Target, the flagellar protein FliJ from Puniceispirillum: MGKDKTIYDKLALKEKMLMMQKARGMKTLQEELTRVTSIKDQLKAIVDDTAIKKGETSVRELRSSNWYSAQIHEQLVTVENRTDFLSEEVGTQKKHIAEALHRHNRSLEKADERRRVLREEREEKAASDVPRINRPLADR

Starting binder, a nanobody: QVQLQESGGGLVQAGGSLRLSCAASGSTISNYFVGWYRQAPGKQREFVAISYGSFTLYAGSVKGRFTISRDNAKNTVYLQMNSLEPEDTAVYYCNVLGSLDGYWGQGTQVTVSA

In silico complex, binder last:
Amino acid sequence: MGKDKTIYDKLALKEKMLMMQKARGMKTLQEELTRVTSIKDQLKAIVDDTAIKKGETSVRELRSSNWYSAQIHEQLVTVENRTDFLSEEVGTQKKHIAEALHRHNRSLEKADERRRVLREEREEKAASDVPRINRPLADR
Amino acid sequence: QVQLQESGGGLVQAGGSLRLSCAASGSTISNYFVGWYRQAPGKQREFVAISYGSFTLYAGSVKGRFTISRDNAKNTVYLQMNSLEPEDTAVYYCNVLGSLDGYWGQGTQVTVSA
């Protein structure tokens, strides 16, 4: 009953736990990627709005904006590098989860097959206890 | 402790479409892998699709025809099945990989006639 778990059920559980561990890490990375991407988008909007070389810029605006543009651009490069790194890490975690899921599903298939074989053996034994013998049919 | 209820099965002609639903209760599904499995008569239960956040993965036999999706407001996972074939005939189950220990619900029957 409760002792009928196969080794394959234990292996499937191990892979399930690994998937959950990886999923928690991936969730954290995805949340950070979302946050950093929002910052990147805001910085890009500021850069686009402060593009001084696109006419209509007053002399006063030129005097005050040069330092800010350099600082914002430097921050944008940093944030772009961070989003690239986080995107790669998320992809790596997704790959690891897919691999663990494959192993989990294989283990479930083996566990189901083992239980099917045991059920058929039990049913064949029950059928063979009947004195009149036709070929017994295995239940599904 | 998430409880799942499958629905949306039925009889459809080959080439048709069905949308299965997996309604969750007891907890939000946002923190769980939710997957679809199916079992045809006389065959082993097989993986169909899984979702976690934006992550999805499909069995090769259904890729391009089936789409898994989520509606967080309804706490529900869907399986849109297009271009159905008689080989898709099975009982379909949804399962939460983070909270279940080999437990399978009653499922929902999908029958595709030639």

The site is a helical surface of FliJ. Hydrophobic target residues such as M19, M20, A23, M26, I97 and L101 lie among polar and charged ones, including K16, Q30, K94, N105 and D112. The nanobody meets it with its CDR loops and part of its framework. Numbering runs sequentially along each chain and follows no antibody scheme.

All structures and effects here come from computer prediction, not from experiment. Each trial makes replacements in the parent sequence, meaning the best design so far, and is compared with it.

## Trial 1: F33R and S54A

Binder F33, in CDR1, rests on target M19, M20, A23 and I97, while S54, in CDR2, only grazes Q30. What do F33R and S54A do together?

The variant is predicted to bind more weakly, and it has no reliable pose. Putting a charge into a hydrophobic patch is the likely cost, though the two replacements cannot be separated.

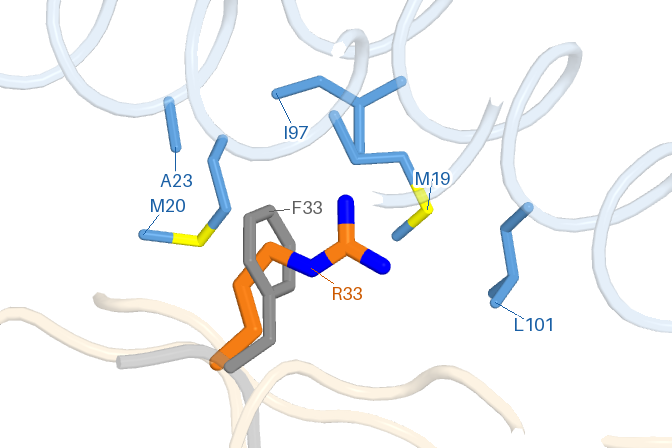
F33R laid onto the parent pose near M19, M20, A23 and I97, with the old side chain gray, the new one orange and target residues blue. Throughout, dashed lines are the polar contacts of just the one model drawn; the discussion ignores those that don't recur across predictions.

## Trial 2: S54E

What if binder S54, at the edge of target Q30, takes on a negative charge through S54E?

Weaker binding is predicted, and the complex is too uncertain to yield contacts. Target K94 is nearby and might seem a natural partner, so the cause is unclear.

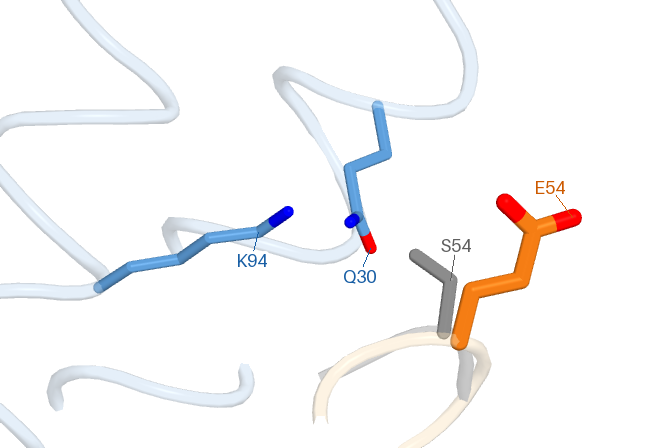
S54E laid onto the parent pose beside target Q30 and K94.

## Trial 3: I50L

Binder I50, in CDR2, lies against target L101. How does I50L, which moves the branch point of the side chain, compare?

Predicted binding is about the same, so the parent sequence stays. L50 still meets L101, which suggests that either aliphatic shape serves. The pose shifts, and framework Y37 loses its hydrogen bond and packing with target N105, while R45 loses its salt bridge to target D112.

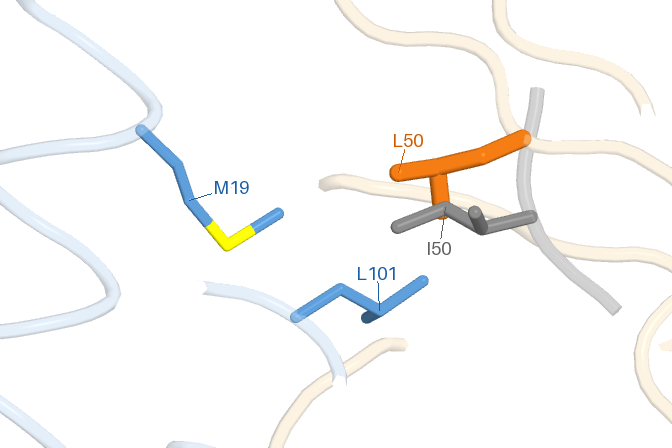
I50L with target M19 and L101.

## Trial 4: L97P and L100S

In CDR3, binder L97 touches target M19 and H104, and L100 has no lasting contact. What follows from L97P with L100S?

This pair is predicted to bind more weakly, with no dependable placement on the target. Proline removes a backbone hydrogen-bond donor and may distort the base of the loop, but L100S could also contribute.

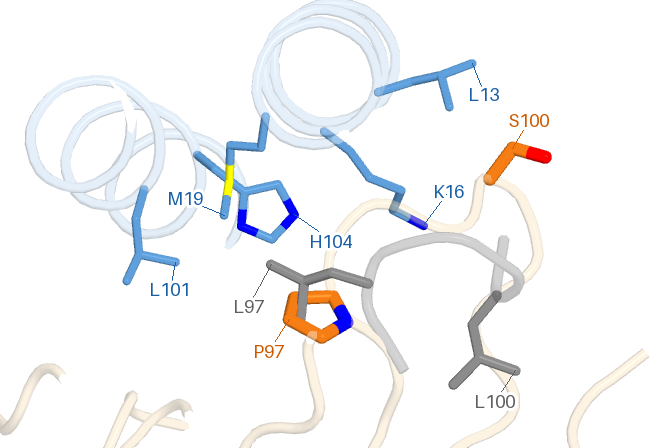
L97P and L100S laid onto the parent pose near target K16, M19 and H104.

## Trial 5: F55Y

The ring of binder F55, in CDR2, sits against target M26, K94 and I97. What is the effect of adding a hydroxyl through F55Y?

The prediction is weaker binding, without a trustworthy pose. The hydroxyl may be crowded, or buried with no hydrogen-bond partner, in these largely nonpolar surroundings.

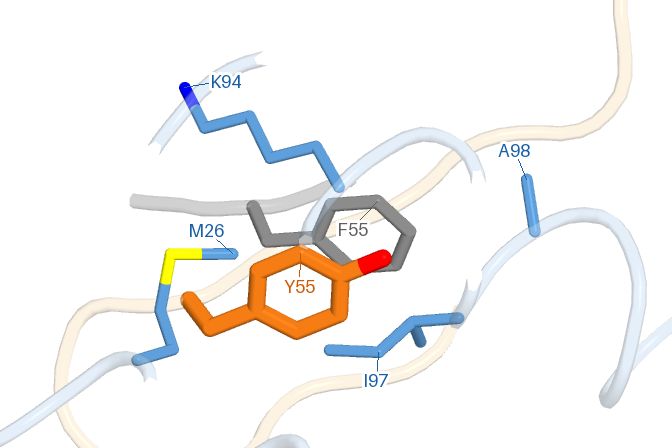
F55Y among target M26, K94, I97 and A98.

## Trial 6: N31G

Binder N31, in CDR1, brushes target M20 and K27. What happens when N31G removes its side chain?

Predicted binding hardly changes, and the replacement is not kept. G31 still skims M20, so the asparagine probably adds little here. The Y37 contacts with target N105 and the R45 salt bridge to D112 disappear again, suggesting that these framework contacts are not decisive.

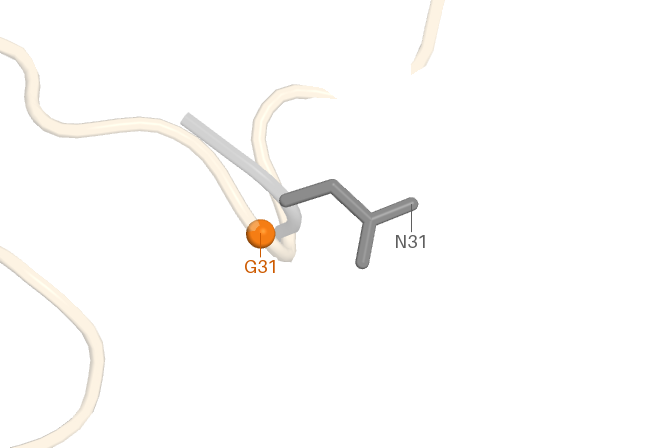
N31G, with the old binder laid onto the new pose and no target residue close enough to draw.

## Trial 7: Y52M

Binder Y52, in CDR2, covers target A23. How does the design fare with the flexible chain of Y52M?

It is predicted to bind more weakly, and its pose is uncertain. Alanine's small side chain leaves a shallow surface, which a broad ring may cover better than methionine does.

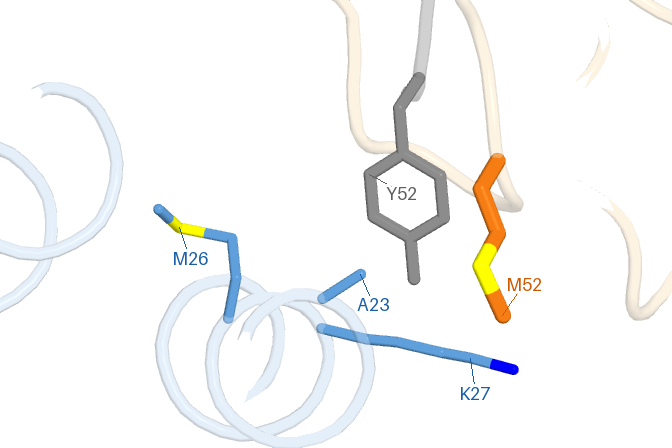
Y52M near target A23, M26 and K27.

## Trial 8: F33L

Binder F33 spans target M19, M20, A23 and I97. What comes of F33L, which keeps the position hydrophobic?

Binding is again predicted to be weaker, with no settled pose. This lone replacement suggests that hydrophobicity is not enough. The size and flat face of phenylalanine probably help it bridge the patch.

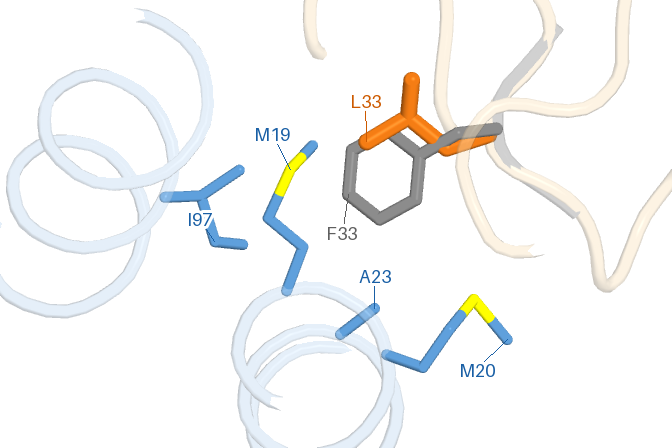
F33L laid onto the parent pose by target M19, M20, A23 and I97.

## Trial 9: L57E

Binder L57, in CDR2, leans on target A98 and L101. What does the acidic side chain of L57E do there?

The variant is predicted to bind much more tightly and becomes the parent sequence. E57 keeps the L101 contact but not the one with A98. Elsewhere, binder L97 gains target K16, while Y37 stops packing against N105 and R45 loses its salt bridge.

These contacts do not explain so large a gain, and E57 shows no salt bridge. Possibly its carbon stem supplies enough packing while its charge suits a target face rich in basic residues.

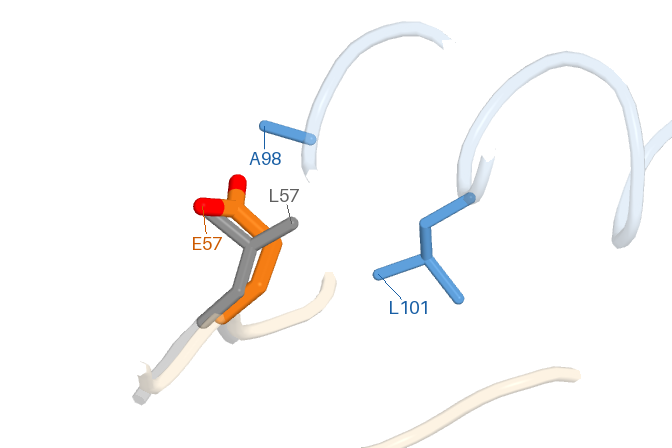
L57E beside target A98 and L101.

## Trial 10: Y52I and S54G

In the new parent sequence, binder Y52 contacts target A23 and M26, and S54 hydrogen-bonds to Q30 and K94. What results from Y52I with S54G?

Much weaker binding is predicted. I52 touches A23 and I97 but not M26, G54 merely grazes Q30, and binder F33 loses target I97. Both the missing ring and the missing hydrogen bonds could be responsible.

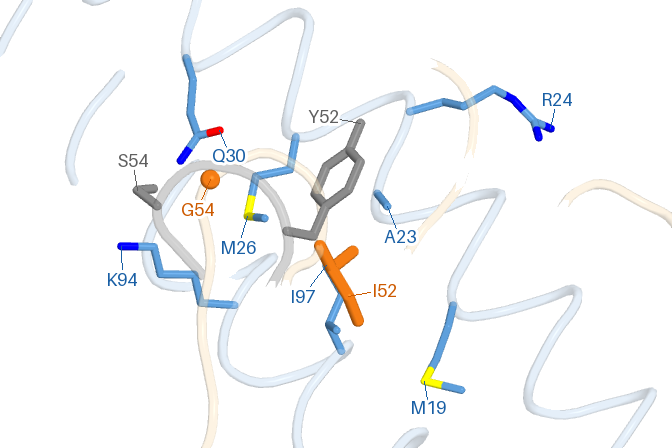
Y52I and S54G with target A23, M26, Q30, K94 and I97.

## Trial 11: I50R and F55S

Binder I50 rests on target L101, and F55 now meets K94, I97 and A98. How do I50R and F55S fare together?

They give a variant predicted to bind far more weakly, for which no clear pose emerges. Arginine brings a charge to a nonpolar contact and serine removes a large packing surface, so either may be costly.

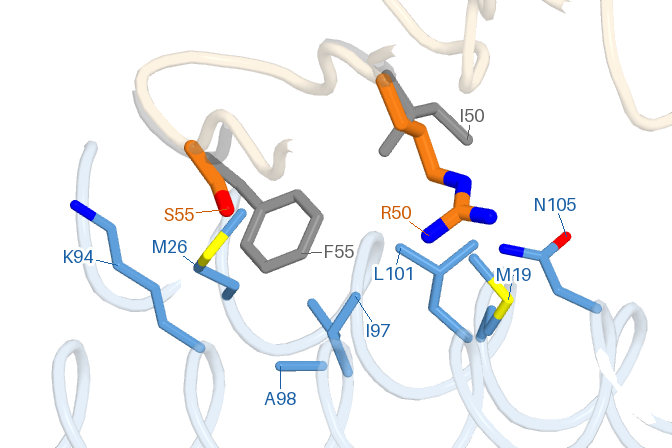
I50R and F55S laid onto the parent pose near target K94, I97, A98 and L101.

## Trial 12: I50Y and L97H

Binder I50 touches target L101, while L97 reaches K16, M19 and H104. What happens when I50Y and L97H put a ring at each position?

The prediction is much weaker binding, and the placement is unreliable. Tyrosine may be too bulky against L101, or histidine too polar beside M19. This trial cannot tell which.

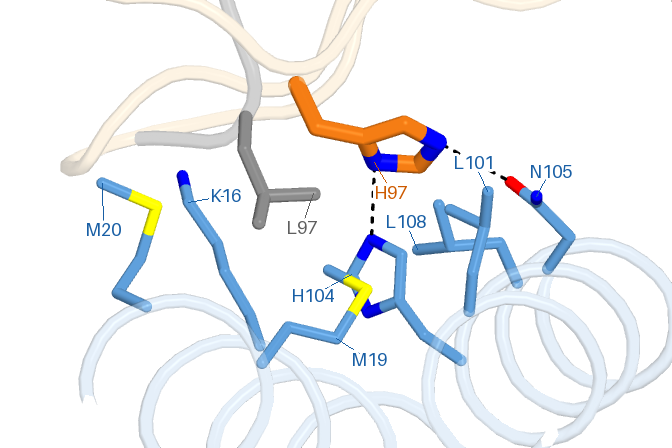
L97H near target K16, M19 and H104.

## Trial 13: Y52Q

Binder Y52 lies across target A23 and M26. What does the polar amide of Y52Q change?

This variant is predicted to bind far more weakly and lacks a credible pose. Together with the methionine and isoleucine variants, it suggests that this surface prefers an aromatic ring.

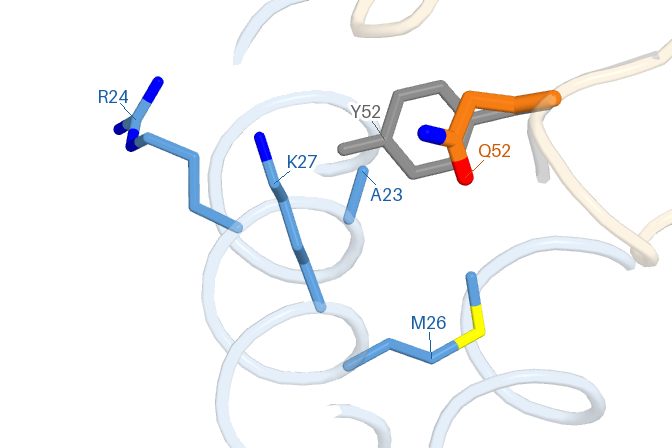
Y52Q laid onto the parent pose by target A23, M26 and K27.

## Trial 14: S54E

Binder S54 now hydrogen-bonds to target Q30 and K94. What does S54E do in a parent sequence that carries E57?

Predicted binding is essentially unchanged, so serine stays. E54 gives up both hydrogen bonds and only brushes Q30, so those bonds appear dispensable. The contrast with trial 2 suggests that a replacement's effect depends on the rest of the binder.

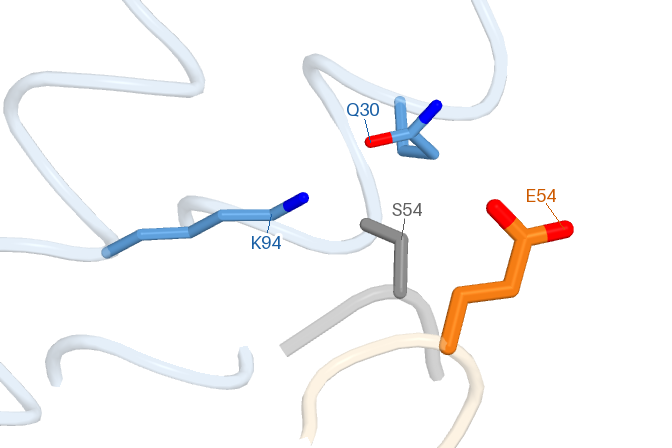
S54E with target Q30 and K94.

## Trial 15: L97F and G102S

In CDR3, binder L97 contacts target K16, M19 and H104, and G102 has no consistent contact. What do L97F and G102S bring?

The variant is predicted to bind more tightly, and both replacements are kept. F97 lies against K16 and M19 but leaves H104, and S102 lightly touches K16. Binder R45 regains its salt bridge to D112, though close to the like charge of target R115, and S54 adds a backbone hydrogen bond with K94. A larger nonpolar face may suit methionine and the stem of lysine, but neither replacement is tested alone.

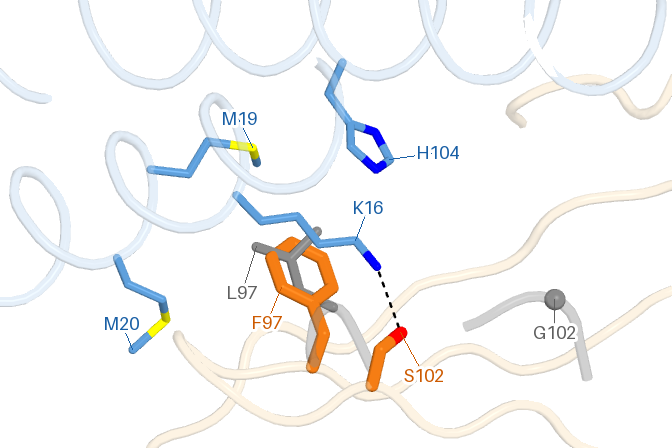
L97F and G102S near target K16, M19, M20 and H104.

## What the target wants

The best design carries L57E, L97F and G102S. It has a confidently modelled interface and is predicted to bind much more tightly than the starting nanobody.

Its sequence is: QVQLQESGGGLVQAGGSLRLSCAASGSTISNYFVGWYRQAPGKQREFVAISYGSFTEYAGSVKGRFTISRDNAKNTVYLQMNSLEPEDTAVYYCNVFGSLDSYWGQGTQVTVSA

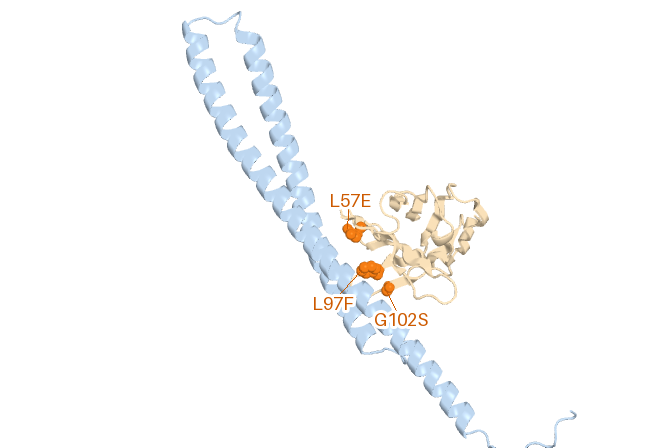
The final complex, with the target pale blue, the binder pale orange and side chains that differ from the start as orange spheres.

The predictions favor an aromatic core on the binder: F33 over target M19, M20, A23 and I97, Y52 over A23 and M26, and F55 against M26, K94, I97 and A98. Beside target L101, they accept isoleucine or leucine at binder position 50 and strongly prefer glutamate to leucine at 57. In CDR3, they favor F97 and S102 as a pair near target K16 and M19.

Binder position 31 looks more forgiving, as does 54 once E57 is present, and the framework contacts with target N105 and D112 come and go. The predictions argue against replacing the core rings with nonaromatic side chains or adding a hydroxyl at 55. On the less direct evidence of paired replacements, they also discourage arginine or tyrosine at 50 and proline or histidine at 97.